Engineer: What surface of the target does this binder cover?

Analyst: A mostly helical face of YafQ, an mRNA interferase from Pseudomonadota, along with some neighbouring strand residues. Much of it is hydrophobic, with lysines at one side. The binder is a nanobody that reaches it with all three CDR loops.

Engineer: Here are the sequences, each numbered sequentially, with no antibody numbering scheme.

Target: MARSVSLTNQFKRDIKKQAVQLATPQWIEVMNCLINALPMPAKYHNHPLKGEWVGCMDCHIKPDLVLIYEFDGDDELILHRLGSHSELSIA

Starting binder: QVQLQESGGGLVQAGGSLRLSCAVSGITHPILFFYWYRQAPGKQRELVAIIDIDGSTEYADSAKGRFTISRDNTKNTVYLQMDNLKPEDTAVYYCNALALIGEYWGQGTQVTVSS

Structure prediction before any mutation:
């Protein structure tokens, strides 16, 4: 079943800067996988984060377009950040 | 199946008001941006108003001071309050939604302003 989606305030600010990405095939594929609980293709380098982002995942939608997200149980997807590595100051 | 249902159009006298609504159904993820466009006969379609997910708005010069866009995120609905209508506002008005996945268009609703 599809997950419910929650957006953090920071994600809402990030997405306004990245609105053109919403029409890209990479964006659509990643969001479809996350929302519908489908396996994420390896090319997106999905991996757990450490430090302040422990419990969250890093997904490379594109080489320098990073999504930070989290699952809250089986039913909720929380979108935290979207941006370049430098904008997000992450590993 | 995502559907956009526009309503509230019609015939009105100059100086009058109309309130357009566009309700989105069949979607389980957030709508990030709503837009209203209009197209008069023989003219290009033009942007009228924008509202972002955080409620920030922008308006075309022709709409400023007379039109107000708003949204109700609990109903996935966008509104366009149109006041002090003029004959030159006569057009088909289109709702456009840019969601987390996908962009969707309404079928349009006719607004006719008689002098």
């Amino acid at each position: 079943m599809a997950r419910s989606v929650s957006l953090t305030n920071q994600f809402k600010r990030d997405i306004k800067k990245q609105a053109v990405q919403l029409a890209t095939p990479q964006w659509i594929e990643v969001m479809n996988c996350l929302i519908n609980a489908l396996p994420m293709p390896a090319k997106y380098h999905n991996h757990p984060l450490k430090g302040e982002w422990v419990g969250c995942m890093d997904c490379h939608i594109k080489p320098d377009l990073v999504l930070i997200y989290e699952f809250d149980g089986d039913d909720e997807l929380i979108l935290h950040r979207l941006g370049s590595h430098s904008e997000l100051s992450i590993a | 199946q995502v559907q956009l249902q526009e309503s509230g159009g019609g015939l009105v006298q100059a100086g009058g008001s109309l309130r357009l609504s566009c309700a989105v159904s069949g979607i389980t993820h957030p709508i990030l941006f709503f837009y209203w466009y209009r197209q008069a006969p023989g003219k290009q379609r033009e942007l009228v108003a924008i509202i972002d997910i955080d409620g920030s708005t922008e308006y075309a010069d022709s709409a400023k001071g007379r039109f107000t866009i708003s949204r109700d995120n609990t109903k996935n609905t966008v509104y366009l309050q149109m006041d002090n209508l003029k004959p030159e506002d006569t057009a088909v008005y289109y709702c456009n939604a840019l969601a987390l996945i996908g962009e969707y268009w309404g079928q349009g609703t006719q607004v006719t302003v008689s002098s």

Analyst: Every structure and binding outcome here is predicted, and none is measured. At the start, the binder's CDR1 touches target V5, L7, A19, L22 and I35. CDR2 meets target K12 and K16, and CDR3 lies against target V5, L22, W27, M31, I35 and L79.

Engineer: For the first round, could you tell me whether I53G, S56I and A99I together improve affinity?

Analyst: No, predicted affinity drops sharply, so the starting design remains the current lead. In CDR2, I53 rests against target K12 and S56 grazes target K16, while A99 in CDR3 just reaches target L22. The variant has no reliable pose. Glycine may give up useful packing, or the new isoleucines may crowd the interface, but the effects can't be separated.

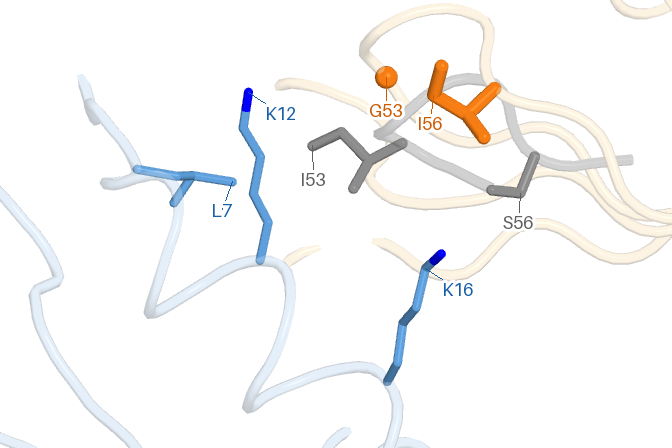
Binder mutations I53G and S56I near target L7, K12 and K16, with old side chains gray, new ones orange and target residues blue. The close-ups each come from a single predicted structure, whose polar contacts are dashed; the text counts only contacts that most of the models share.

Engineer: What would you expect from I101Y?

Analyst: Expect weaker binding, likely, so I101 stays. This CDR3 residue touches M31 and I35 on a target helix. Tyrosine keeps both and adds target I28 and N32, so the contacts alone don't explain the loss. Perhaps a rigid ring with a polar tip fits less comfortably than an aliphatic side chain.

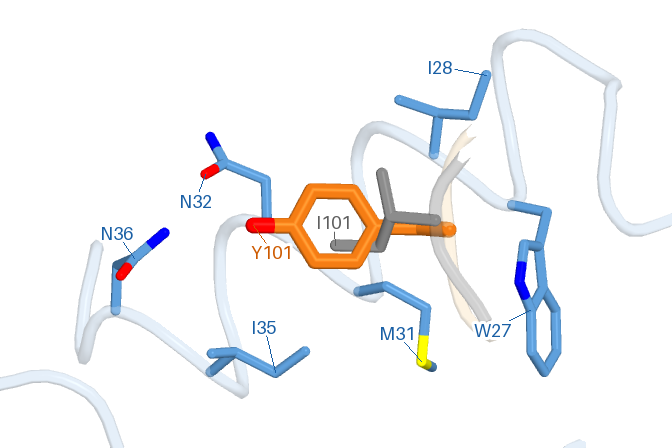
Binder mutation I101Y beside target I28, M31, N32 and I35.

Engineer: I'm thinking about L100V. Worth it?

Analyst: Not for binding; little change is expected, and the current lead stands. L100 in CDR3 touches target V5, W27, M31 and L79. The shorter valine keeps V5, M31 and the backbone hydrogen bond to W27. Elsewhere, binder H29 gains target V5, binder F33 gains target I15, and binder I101 gains target I28, which may offset the lost packing.

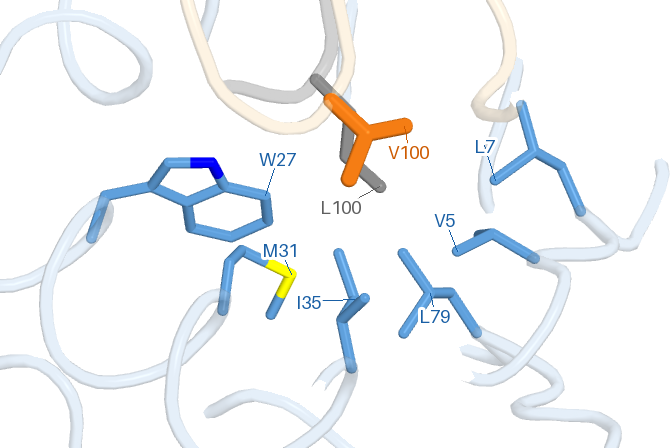
Binder mutation L100V among target V5, W27, M31 and L79.

Engineer: Any binding penalty from L98M?

Analyst: None; it's a predicted bonus, and this becomes the current lead. Leucine and methionine at this CDR3 position both lean on target L22, so no new partner explains the gain. Methionine is unbranched and more flexible, which may let it settle more snugly against that leucine.

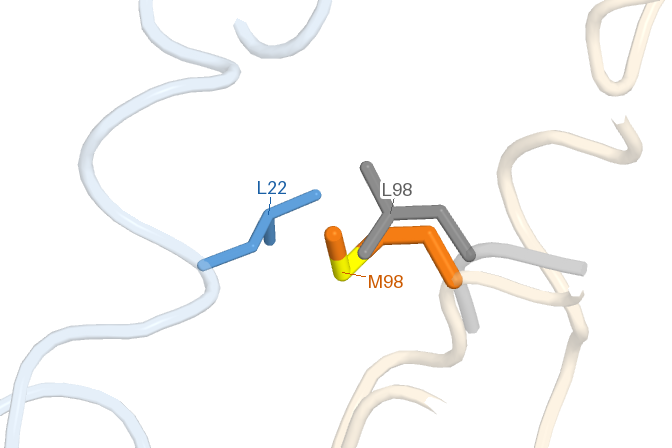
Binder mutation L98M next to target L22.

Engineer: Does L32Y improve affinity in the next round?

Analyst: No, modelled affinity falls steeply, and L32 is kept. This CDR1 leucine also sits against target L22. With tyrosine there is no trustworthy placement of the binder. My inference is that the spot suits a compact nonpolar group and has trouble accommodating a larger ring with a hydroxyl.

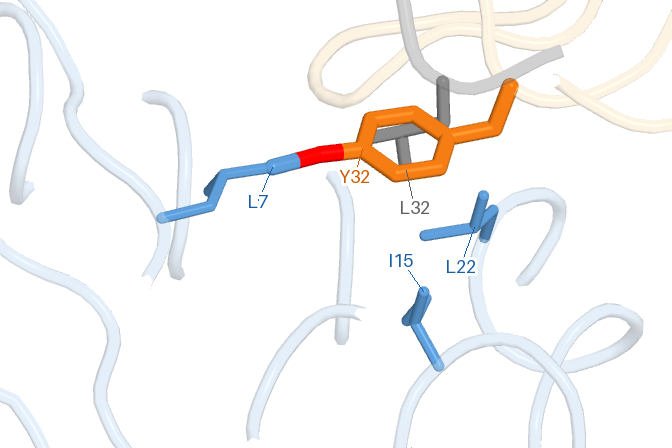
Binder mutation L32Y near target L7, I15 and L22.

Engineer: What should I expect if H29N, L100I and I101L are applied together?

Analyst: Expect stronger binding, probably, and all three enter the current lead. In CDR1, H29 touches target I35, whereas N29 only skims target V5. In CDR3, L100 by now contacts target V5, I35 and L79. Isoleucine there trades I35 for target F11 and W27, and keeps the backbone hydrogen bond to W27. Binder position 101, already on target M31, N32 and I35, adds I28 as leucine. The CDR3 pair may fit the hydrophobic surface better, but no single mutation can take the credit.

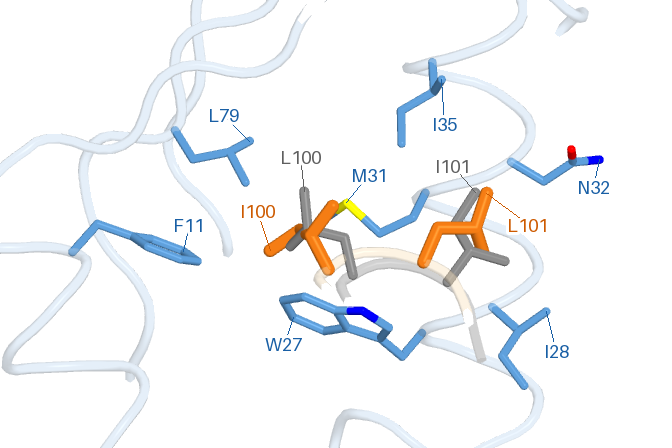
Binder mutations L100I and I101L against target F11, W27, I28, M31, N32, I35 and L79.

Engineer: How about F33L, D52S and I100L? Worth making?

Analyst: Probably not; binding is predicted to fall, so the current lead holds. Position 33 in CDR1 keeps target A19 and L22. Position 52 in CDR2 exchanges a salt bridge with target K16 for simple contact. Binder position 100 loses target F11 while picking up M31 and I35. Binder P30 also lets go of target V5, and binder L101 of target M31. This round alone can't assign the blame.

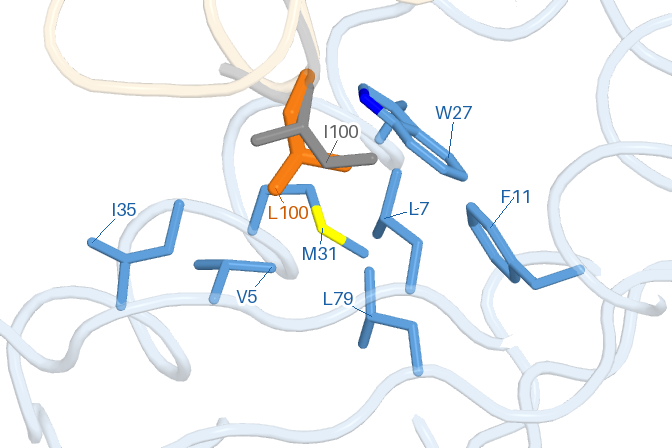
Binder mutation I100L among target V5, F11, W27, M31, I35 and L79.

Engineer: Any penalty from D52S on its own?

Analyst: None; a gain is predicted, and S52 joins the current lead. Serine gives up the salt bridge but nestles against target K16. Binder F33 gains target I15 and K16, and binder D54 also closes on K16, although binder I100 loses target V5 and L79. A smaller, neutral residue may let its neighbours gather around the lysine. That suggests the previous loss comes from F33L, I100L or the combination.

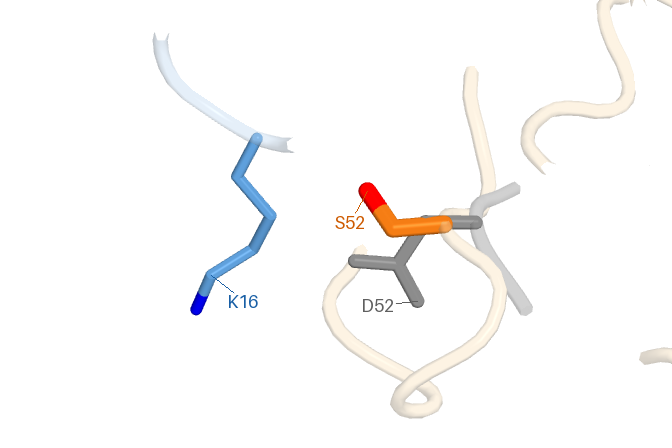
Binder mutation D52S beside target K16.

Engineer: Can you tell me whether Y35G, S56D and L101D raise affinity?

Analyst: No, computed affinity drops, and none is carried forward. Y35 in CDR1 only brushes target A19, and glycine makes no lasting contact. Binder position 56 turns its hydrogen bond with target K16 into a salt bridge. Binder L101 covers target I28, M31, N32 and I35, but aspartate scarcely reaches I28, though binder I100 gains packing with target W27 and L79. Losing the leucine's hydrophobic cover is a plausible cause, but it isn't isolated here.

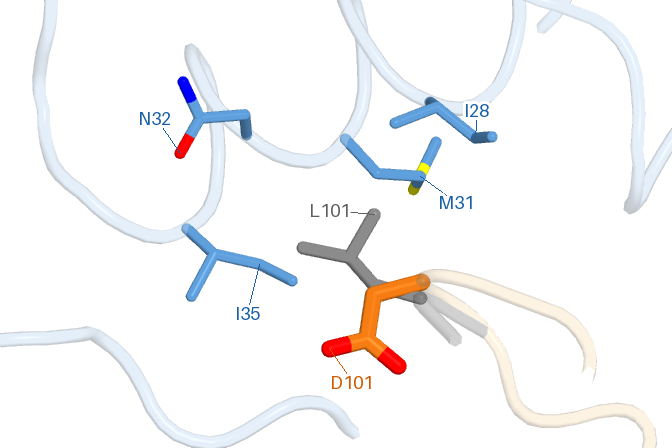
Binder mutation L101D near target I28, M31, N32 and I35.

Engineer: What would you expect with S56M?

Analyst: Weaker binding is the prediction, so S56 stays. The binder's serine hydrogen-bonds to target K16, while methionine merely lies against it. A hydroxyl is a good partner for lysine's charged tip, and nonpolar contact seems a poor replacement.

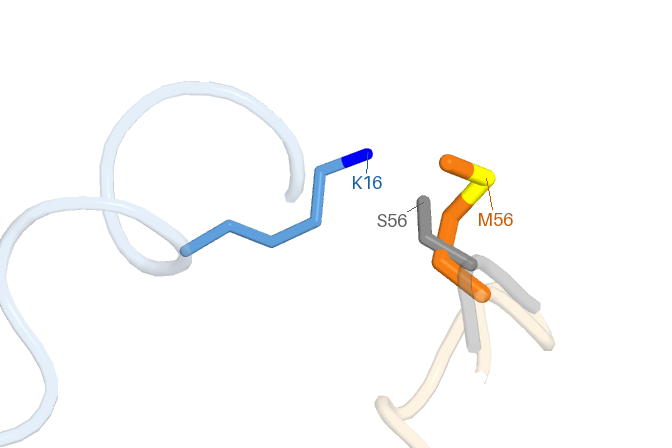
Binder mutation S56M beside target K16.

Engineer: I'm considering S52E. Is it worthwhile?

Analyst: Probably not; binding is expected to weaken, and S52 remains. Glutamate touches target K16 and forms a salt bridge with it, but binder F33 and D54 lose their packing against that lysine. As with aspartate here, the charge pair seems to be worth less than the close arrangement it displaces.

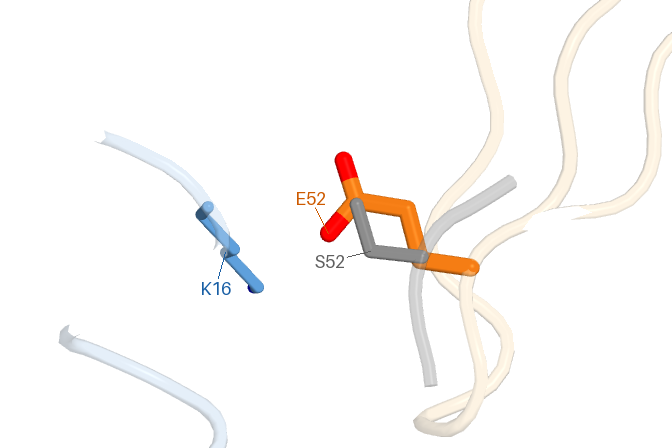
Binder mutation S52E next to target K16.

Engineer: Is there a binding cost to F33W?

Analyst: Yes, a predicted penalty, so the current lead keeps F33. Both rings contact target I15, K16, A19 and L22, but with tryptophan, binder S52 loses its contact with K16. The larger ring finds no new partner and may disturb the fit around the lysine.

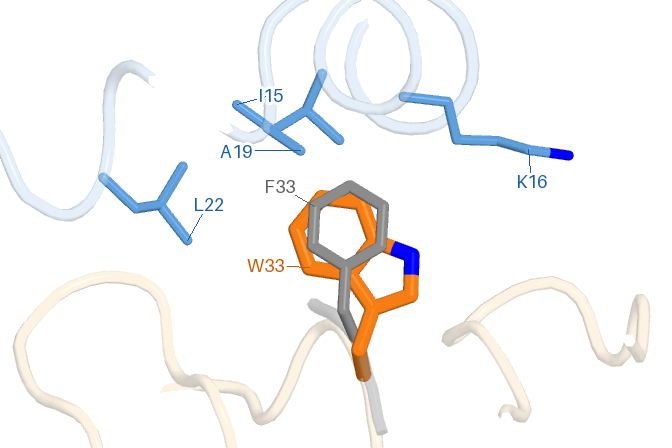
Binder mutation F33W against target I15, K16, A19 and L22.

Engineer: Would a round of L32D, F33Y and L101I improve affinity?

Analyst: No, predicted affinity drops a long way, and the set is discarded. In the current lead, L32 lies on target I15 and L22, F33 shares those and adds K16 and A19, and L101 covers the target helix around M31. The variant can't be placed with confidence. Putting a charge against hydrophobic residues is suspect, but this round doesn't separate it from the added hydroxyl or the altered branching.

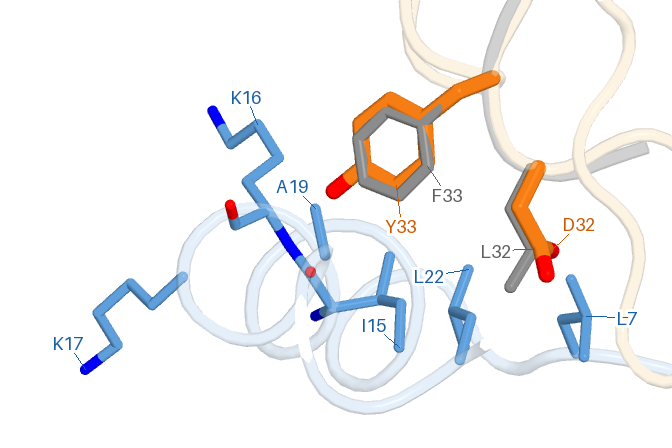
Binder mutations F33Y and L32D, laid onto the earlier design's pose, near target L7, I15, K16, A19 and L22.

Engineer: What do you expect if S56H is applied?

Analyst: Expect weaker binding, likely, and the serine is retained. Histidine touches target K16 without the hydrogen bond that binder S56 makes. Histidine can accept hydrogen bonds in principle, so together with the methionine result, this suggests that the reach and geometry of the small hydroxyl matter.

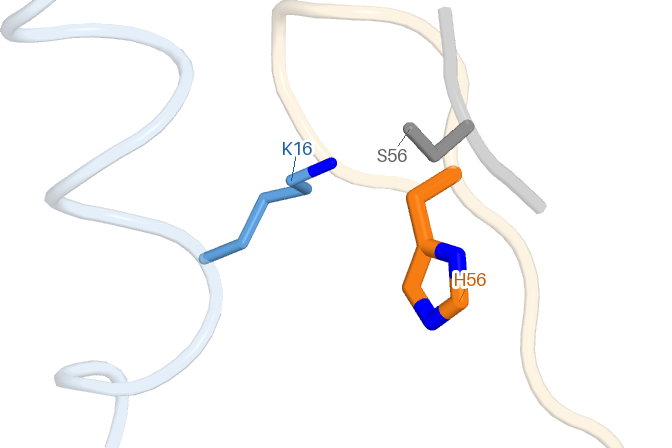
Binder mutation S56H beside target K16.

Engineer: And S52G, is that worth it?

Analyst: Probably not; a fall in binding is predicted, leaving the current lead unchanged. Binder S52 rests against target K16, while glycine has no consistent target contact and may loosen the loop. Smaller isn't always better, then: serine comes out ahead of glycine as well as both acidic residues.

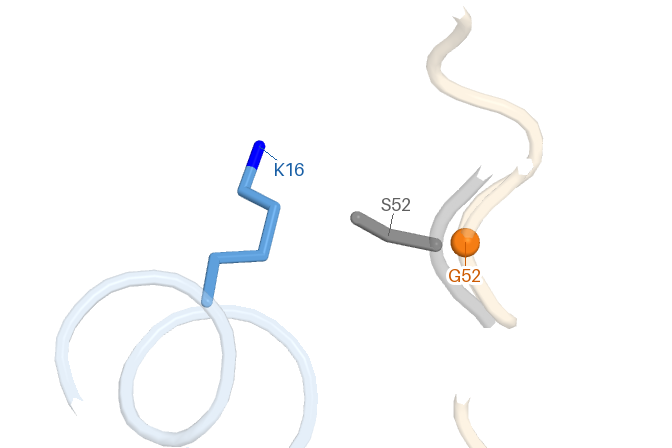
Binder mutation S52G near target K16.

Engineer: Any binding penalty from L101T?

Analyst: Yes, a penalty is predicted, so L101 stays. Leucine spreads over target I28, M31, N32 and I35, while the shorter, more polar threonine only grazes I28 and I35. Binder I100 gains packing with target W27 and L79, apparently too little to compensate. The contacts resemble those seen with aspartate here.

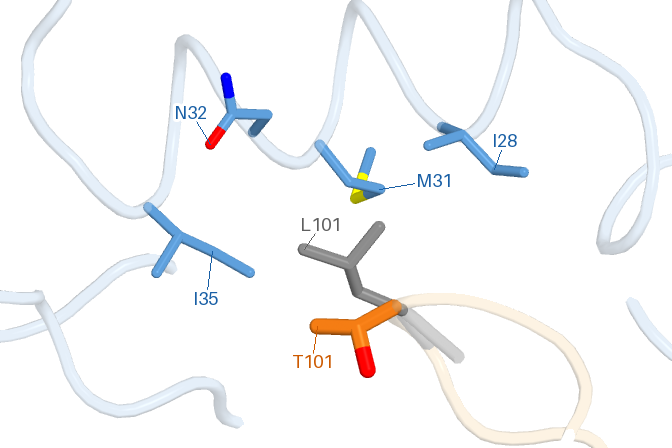
Binder mutation L101T beside target I28, M31, N32 and I35.

Engineer: Could you tell me whether L32D alone improves affinity?

Analyst: No, computed affinity drops sharply, and L32 is kept. The leucine lies against target I15 and L22, and with aspartate no dependable pose emerges. Burying a carboxylate there would probably cost it its water without supplying a partner. This mutation is enough to produce a large loss like that of the earlier triple, which leaves the effects of F33Y and L101I unresolved.

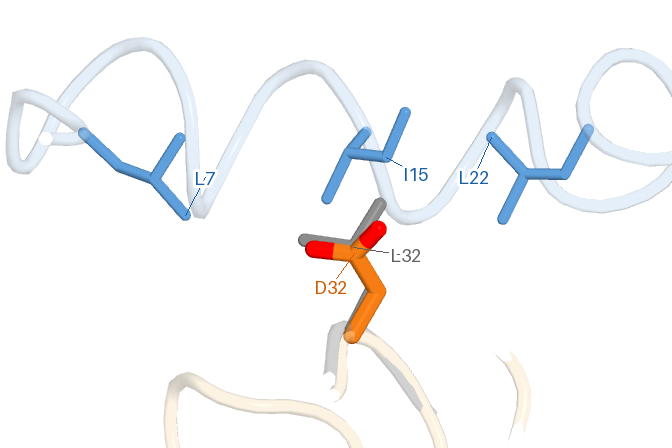
Binder mutation L32D, laid onto the earlier design's pose, near target L7, I15 and L22.

Engineer: Which design comes out best overall?

Analyst: The one carrying H29N, D52S, L98M, L100I and I101L. It is predicted to bind far better than the start, and its interface is modelled with confidence.

Final binder: QVQLQESGGGLVQAGGSLRLSCAVSGITNPILFFYWYRQAPGKQRELVAIISIDGSTEYADSAKGRFTISRDNTKNTVYLQMDNLKPEDTAVYYCNAMAILGEYWGQGTQVTVSS

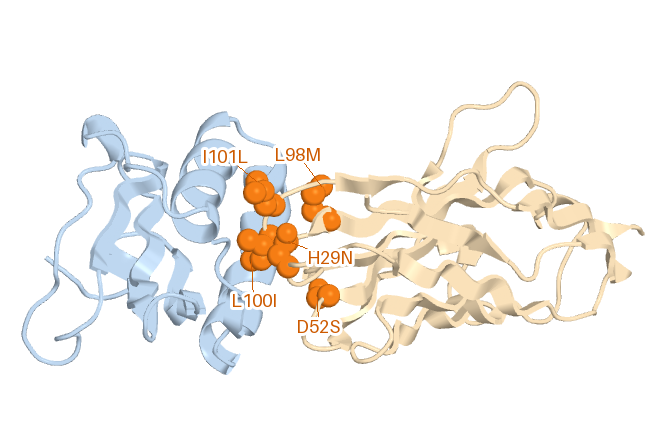
The whole final complex, with the target pale blue, the binder pale orange and the side chains that differ from the start as orange spheres.

Engineer: So what does this target want from a binder?

Analyst: The predictions favor well-fitted nonpolar side chains over its hydrophobic surface. In CDR1, that means L32 on target I15 and L22, with F33 spanning target I15, K16, A19 and L22. In CDR3, it means M98 on target L22, and L101 along target I28, M31, N32 and I35. Binder I100 meets target F11 and M31, with a backbone hydrogen bond to W27 that leucine and valine also preserve.

Around target K16, they favor small hydroxyl groups at binder positions 52 and 56, alongside the salt bridge from binder D54. Binder P30 touches target V5 and L7, and binder I53 touches target K12, though no round isolates the contribution of P30, I53 or D54.

On the binder, the predictions argue against aspartate or tyrosine at 32 above all. They also disfavor tryptophan at 33, acids or glycine at 52, larger residues that lose the hydrogen bond at 56, and tyrosine or short polar residues at 101. An extra contact or salt bridge is no guarantee of a predicted gain, so check what it does to its neighbours.